User: The target is a polysaccharide lyase beta-sandwich domain-containing protein from an unclassified Streptomyces.

Target sequence: MCIRDRLAAAPPVELVADSTAVHAVRRGADGLLAANFWRAGSARELRCDGPASVLVRPKGRTVAIALSDPTQLRSTVVVELAGRGLTLASGGPRVSAARTPGGIRITADTSGLNGATLDLTLKRS

Starting nanobody, numbered sequentially along the chain: EVQLVESGGGLVQAGGSLRLSCAASGRTSSIESVGWFRQAPGKERTFVARITWSSGSTYYADSVKGRFTISRDNAKNTVYLQMNSLKPEDTAIYYCAALVRSSSGAEEIYWGQGTQVTVSS

Predicted structure:
Amino acid sequence: MCIRDRLAAAPPVELVADSTAVHAVRRGADGLLAANFWRAGSARELRCDGPASVLVRPKGRTVAIALSDPTQLRSTVVVELAGRGLTLASGGPRVSAARTPGGIRITADTSGLNGATLDLTLKRS
Amino acid sequence: EVQLVESGGGLVQAGGSLRLSCAASGRTSSIESVGWFRQAPGKERTFVARITWSSGSTYYADSVKGRFTISRDNAKNTVYLQMNSLKPEDTAIYYCAALVRSSSGAEEIYWGQGTQVTVSS
């Protein structure tokens, strides 16, 4: 093992929100944003209308989003992601999206998921 | 604002039954759903059951299906959890929670104080 391999440190994790509404971190290596919302709030490019767990994984021209409702009480979760040229690439029948002036609004039907993760993908034009 | 008060907990032998109540007060017309959760010592709070206000639809965690029944009495703003065939692993503090939609459209959750259920073998 050479010294260079030992100096290749794991990328830092940055705390980007820590409030009564949201706790969120950003992983520097790949830009992962992980947010736990206790109520409506924002963390960097992400906004949510109520309690939810949301992961945002940018990779090249795609953005993978995983969301869940840990309370299991919600029927609909709305998130907004800021960014240019965002459109919904995949997400199934539970997910719809609308472009906004600053990004994209995603509406997810979480009824019947019972806390399970809903996965979707955006693309950037 | 919504306030929730749980009652009906206690000590019961395995195989027994208990009925929990969750009395809601305050802005109860804005409630969208009510759920029961439980927290065993040293564990995280977990979902037990919910009832949707508008439809009356119910859902249960797998561990309680067939043994627990959630119901509501709209006239009293009260939600019940009937717990039958109780097991020692059902021992926990039981919390009710209400999902409330604010005037801005945001959803918020309000919690009760909890009621202890202890099932002895």

Reply: Every structure and binding outcome here comes from a model, and none is a measurement.

User: With the swap A106H, would you call the nanobody a stronger or weaker binder?

Reply: Weaker, by prediction. Ala106 in CDR3 only grazes the target's Ala40 and Asp49. With the larger histidine there, the model finds no reliable binding arrangement, so the cause is unclear. The starting design remains the parent sequence.

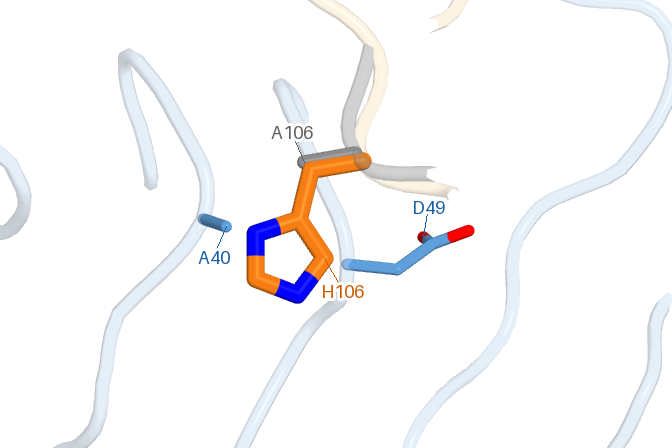
A106H near the target's Ala40 and Asp49, with the old side chain gray, the new one orange and target residues blue. Here and below, any dashes link polar atoms that lie close in one sampled model; the text goes by what most predictions agree on, which may be fewer bonds.

User: Can you tell me whether R50H improves affinity?

Reply: No, predicted affinity drops sharply. Arg50 in CDR2 hydrogen-bonds to the target's Gln72 backbone and to Asn114, and lies against Leu73. The mutant cannot be placed with confidence, perhaps because histidine is too short to span those partners. Arg50 stays.

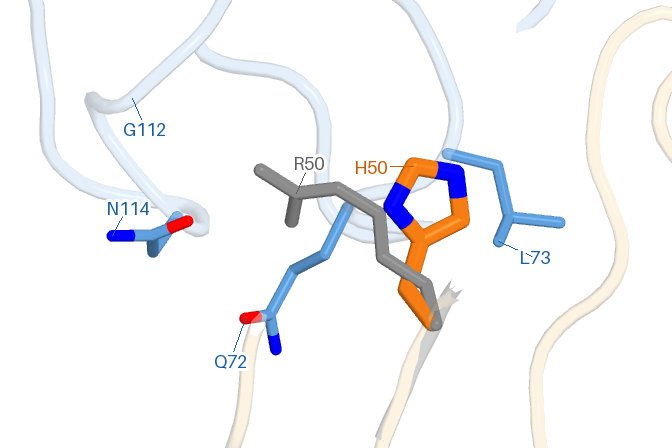
R50H laid onto the parent's pose, near the target's Gln72, Leu73, Gly112 and Asn114.

User: What does R50S do to binding?

Reply: Predicted binding becomes much weaker, again without a dependable complex. Serine can form hydrogen bonds, but probably lacks both the reach and the packing surface of arginine. The swap is dropped.

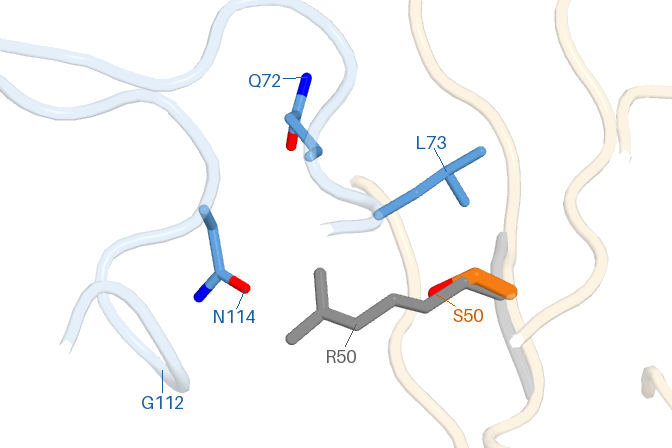
R50S laid onto the parent's pose, near the target's Gln72, Leu73, Gly112 and Asn114.

User: Would trading the parent sequence for the T52Y mutant improve our hit?

Reply: Yes, the model predicts an improvement. Thr52 in CDR2 has no consistent contact, whereas tyrosine hydrogen-bonds to the target's Arg74 backbone and rests against Ser75 and Ser111. Reaching this loop surface seems to outweigh a lost contact between the binder's Phe37 and the target's Thr71. T52Y joins the parent sequence.

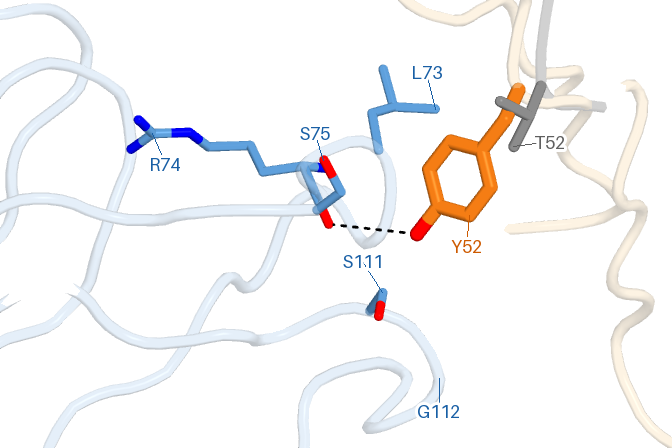
T52Y near the target's Leu73, Arg74, Ser75, Ser111 and Gly112.

User: Were the binder to carry R50K+A106S, how would it fare against the parent sequence?

Reply: It is predicted to do worse. Lys50 keeps the hydrogen bond to the target's Gln72 backbone and packs against Gln72 and Leu73, but loses the bond to Asn114. The binder's Tyr59 also shifts from Asn114 to Gly112, while Ser106, like alanine, just brushes Ala40 and Asp49. Lysine may be unable to bridge two loops as arginine's branched tip does, though the swaps' effects cannot be separated. Neither is kept.

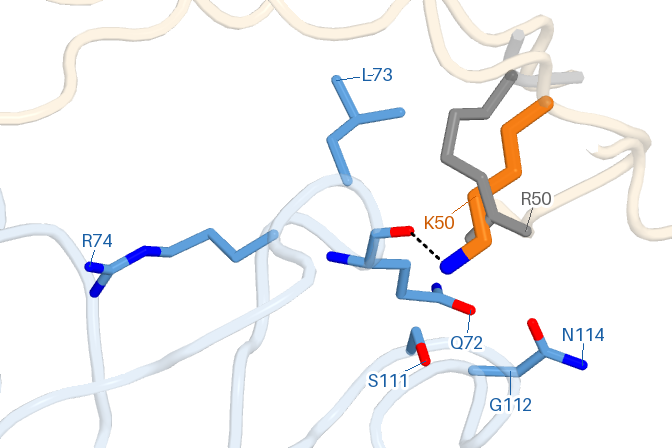
R50K near the target's Gln72, Leu73, Arg74, Ser111, Gly112 and Asn114.

User: Does G35Y+Y59L make a stronger or weaker binder?

Reply: A much weaker one, the model says, with no trustworthy pose. Gly35 in CDR1 lightly touches the target's Leu73, and Tyr59 in CDR2 leans on Asn114. Added bulk at the first or a lost ring at the second could be responsible. Both swaps are discarded.

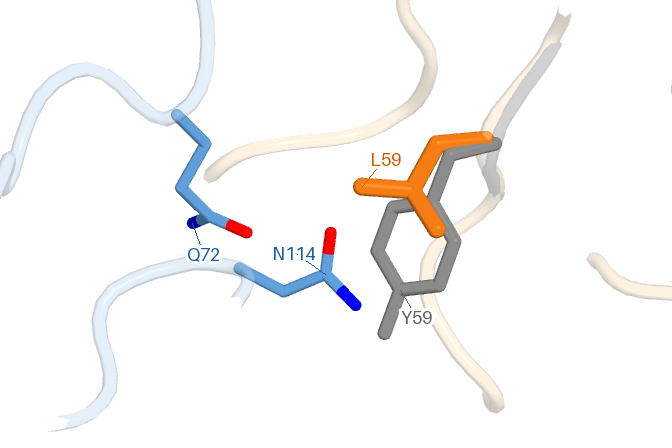
Y59L laid onto the parent's pose, near the target's Gln72 and Asn114.

User: Does G35S+Y59G improve affinity?

Reply: No, computed affinity falls steeply, and no convincing complex forms. This pair adds a small polar group beside the target's Leu73 and removes the side chain that covers Asn114. Either might matter, and the parent sequence is unchanged.

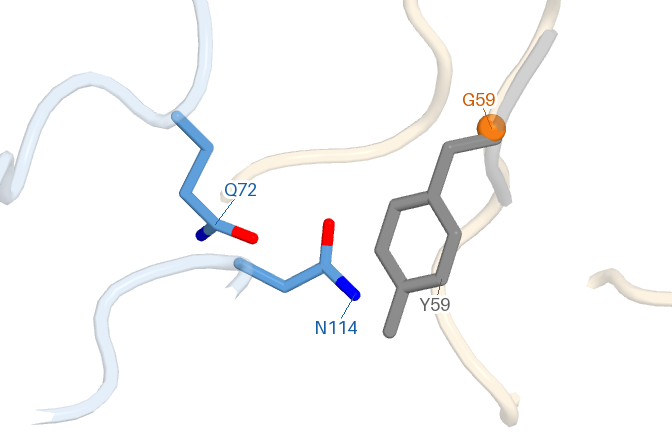
Y59G laid onto the parent's pose, near the target's Gln72 and Asn114.

User: What consequence does E107I have for binding?

Reply: Essentially none is predicted. Glu107 in CDR3 packs and forms a salt bridge with the target's Arg74, and shares a backbone hydrogen bond with Asp49, but also brings its negative charge close to that aspartate. Isoleucine gives all this up and lies against Gly50 and Pro51, while the binder's Arg101 ends up near the like-charged Arg74. New packing and relief from Asp49 may offset the losses. Glu107 stays.

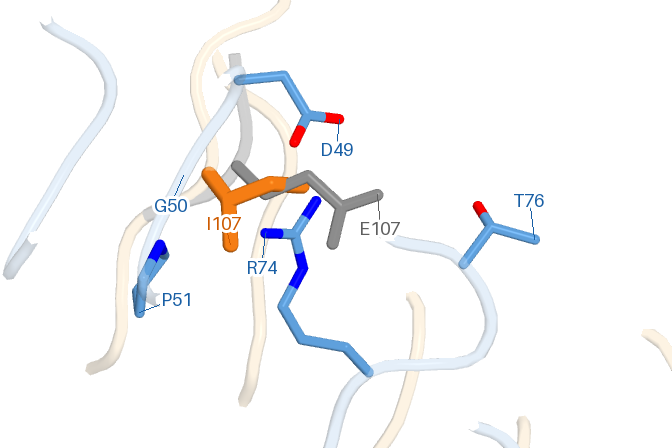
E107I near the target's Asp49, Gly50, Pro51, Arg74 and Thr76.

User: Would moving to the G35S mutant improve our hit?

Reply: No, it is a large predicted setback, leaving the binder without a credible pose. Even serine may be too much next to the target's Leu73, or the nanobody may need glycine's flexibility here. This swap alone could account for the G35S+Y59G result, which therefore says little about Tyr59. Gly35 is retained.

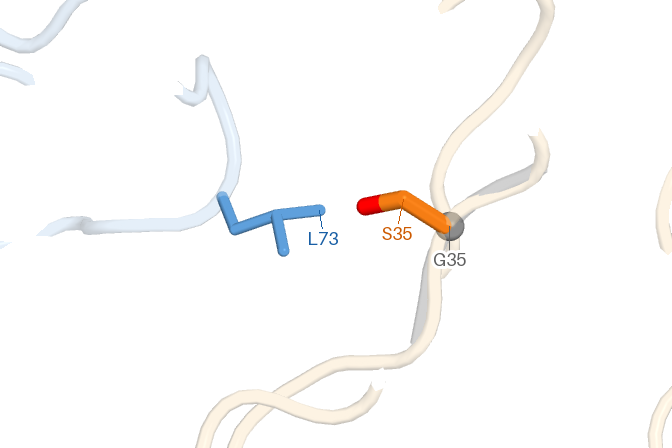
G35S laid onto the parent's pose, near the target's Leu73.

User: How would a binder carrying E107D fare against the parent sequence?

Reply: Better, according to the prediction. Aspartate keeps the salt bridge and packing with the target's Arg74 and the backbone hydrogen bond with Asp49. Being one carbon shorter, it no longer holds its charge close to Asp49, so it plausibly keeps the attraction with less repulsion. E107D is carried forward alongside T52Y.

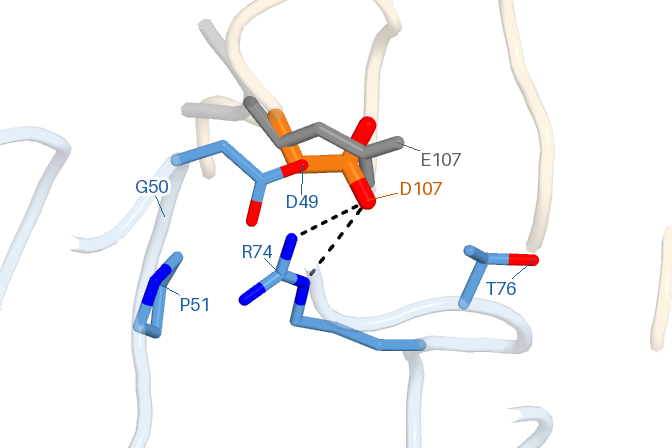
E107D near the target's Asp49, Gly50, Pro51, Arg74 and Thr76.

User: Would you call the E108I mutant a stronger or weaker binder?

Reply: Far weaker in the model, which cannot settle on a complex. Glu108 in CDR3 has no lasting contact with the target, so the contacts do not explain this. It might help shape its own loop, and it stays.

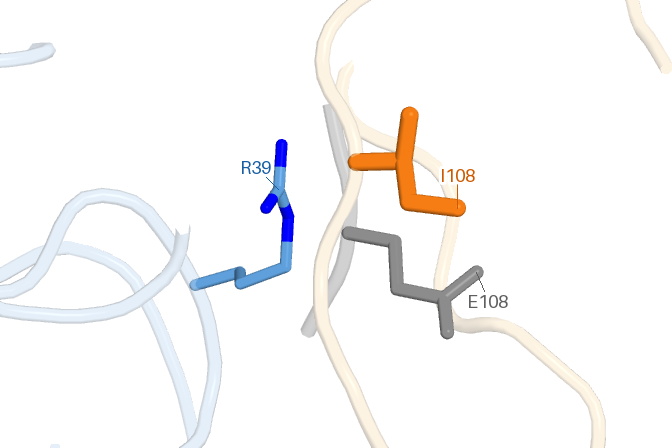
E108I near the target's Arg39.

User: Can you tell me whether G35Y improves affinity?

Reply: No, expected affinity drops heavily, with no reliable pose. Serine and tyrosine now each fare badly here on their own, consistent with the target's Leu73 needing the space that glycine leaves. The G35Y+Y59L result thus cannot be pinned on Leu59. The swap is set aside.

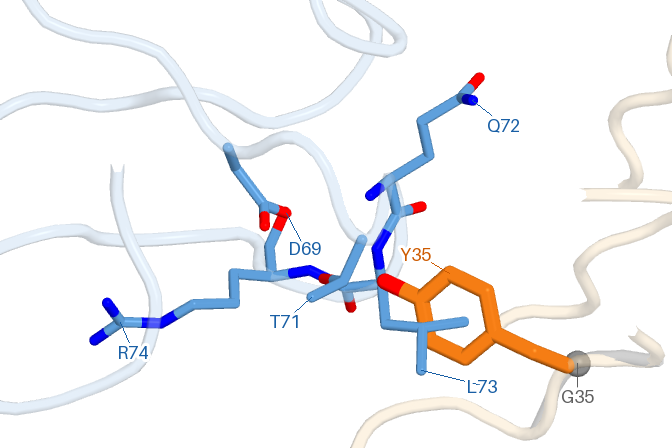
G35Y laid onto the parent's pose, near the target's Asp69, Thr71, Gln72, Leu73 and Arg74.

User: What happens to binding with R50L?

Reply: It is predicted to weaken greatly, and the binder's placement becomes uncertain. Leucine could suit the target's hydrophobic Leu73, but its side chain cannot hydrogen-bond to Gln72 or Asn114. Packing alone seems insufficient, so Arg50 remains.

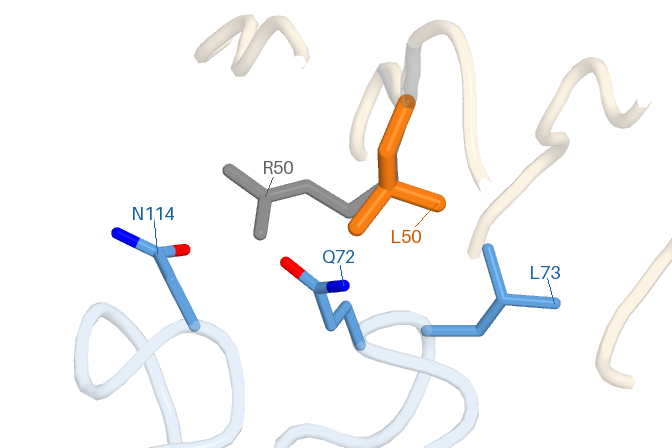
R50L laid onto the parent's pose, near the target's Gln72, Leu73 and Asn114.

User: Would replacing the parent sequence with the L99M+A106H mutant improve our hit?

Reply: Yes, it is a predicted improvement. Leu99 in CDR3 touches the target's Leu73 and Arg74, and the longer, flexible methionine adds Pro51 and Thr71. His106 sits against Ala40 and Asp49, which alanine only grazed, while the binder's Ile109 trades Pro51 for Leu73.

Broader packing is a plausible reason, but neither swap can take the credit alone. A106H hurt the prediction in the starting design, so its effect may depend on Met99, Asp107 or Tyr52. Both swaps enter the parent sequence.

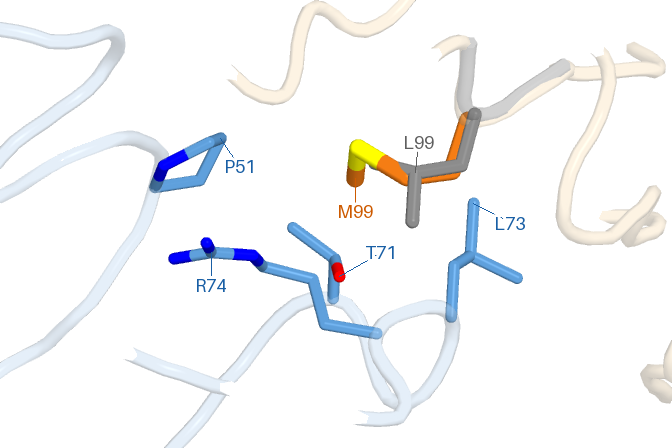
L99M near the target's Pro51, Thr71, Leu73 and Arg74.

User: Were the binder to carry S33P, how would it compare with the parent sequence?

Reply: Far worse, by prediction. Ser33 in CDR1 hydrogen-bonds to the target's Leu73 backbone, whereas proline has no donor and merely rests against that residue. The binder's Tyr52 also loses its bond to Arg74 and its contact with Ser111, and Met99 leaves Pro51. A hydrogen bond gained between Tyr59 and the target's Asn114 apparently cannot compensate. Ser33 stays.

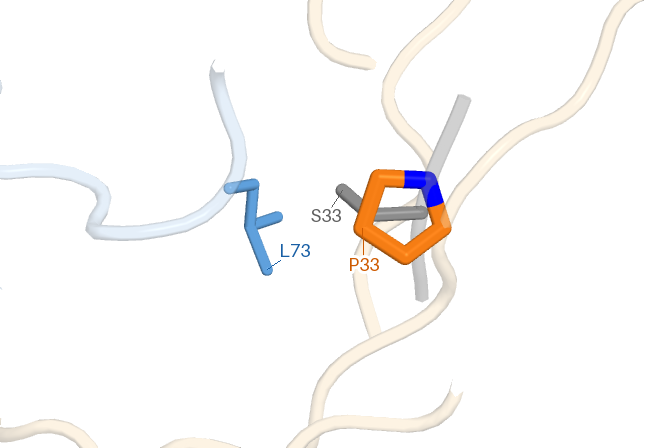
S33P near the target's Leu73.

User: Does R50H+Y52K give a stronger or weaker binder?

Reply: Much weaker, as modelled, with no dependable arrangement. Besides Arg50, this removes Tyr52, which in the parent sequence hydrogen-bonds to the backbones of the target's Arg74 and Gly112 and lies against Ser75 and Ser111. R50H was already very damaging alone, so the lysine's share is unknown. Neither is adopted.

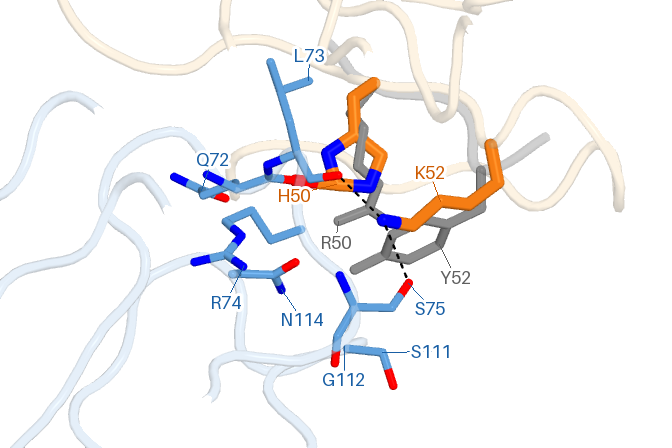
R50H+Y52K near the target's Gln72, Leu73, Arg74, Ser75, Ser111, Gly112 and Asn114.

User: Does R50N+I109L raise affinity?

Reply: No, predicted affinity plunges, and the model cannot place the binder reliably. Asparagine is polar but probably too short to link the target's Gln72 and Asn114. Leucine reshapes Ile109, a CDR3 residue that contacts Thr71 and Leu73. The other results at position 50 cast suspicion on the asparagine, but I109L is untested alone. Both are dropped.

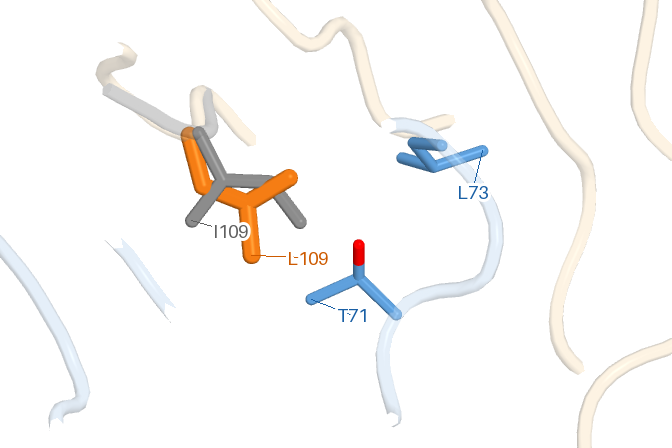
I109L laid onto the parent's pose, near the target's Thr71 and Leu73.

User: What consequence does S102D have for binding?

Reply: Predicted binding is about the same. Neither serine nor aspartate at this CDR3 position makes a steady contact with the target, so the added charge appears to have no partner there. Ser102 is kept.

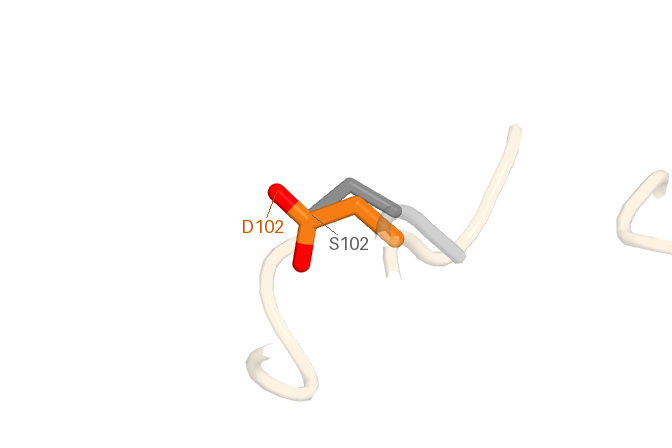
S102D, with no target residue close enough to be drawn.

User: Which design is best overall?

Reply: The one carrying T52Y+L99M+A106H+E107D. It is predicted to bind far better than the starting nanobody, with a confidently modelled interface.

Its sequence is: EVQLVESGGGLVQAGGSLRLSCAASGRTSSIESVGWFRQAPGKERTFVARIYWSSGSTYYADSVKGRFTISRDNAKNTVYLQMNSLKPEDTAIYYCAAMVRSSSGHDEIYWGQGTQVTVSS

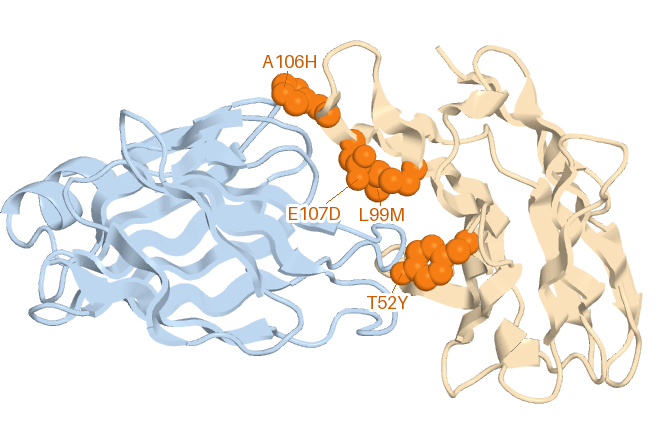
The whole final complex, with the target pale blue, the binder pale orange and side chains that differ from the start as orange spheres.

User: What does this target want from a binder?

Reply: The predictions favor a binder that encloses the target's loop from Thr71 to Ser75. The binder's Phe37, Met99 and Ile109 give Leu73 a hydrophobic surround, with Gly35 apparently leaving it room, and Phe47 rests against Gln72. That loop's backbone calls for well-placed hydrogen bonds, supplied by Ser33, Arg50 and Tyr52. Arginine at 50 and tyrosine at 52 also reach the neighboring target loop around Gly112 and Asn114, where the binder's Tyr59 adds packing.

At binder position 107, the predictions favor a short acidic side chain that pairs with the target's Arg74 while keeping its charge away from Asp49. Histidine at 106 is supported only in the company of the other kept swaps.

They argue against replacing Arg50, adding a side chain at 35, putting proline at 33 or putting isoleucine at 108, even though Glu108 makes no steady contact with the target.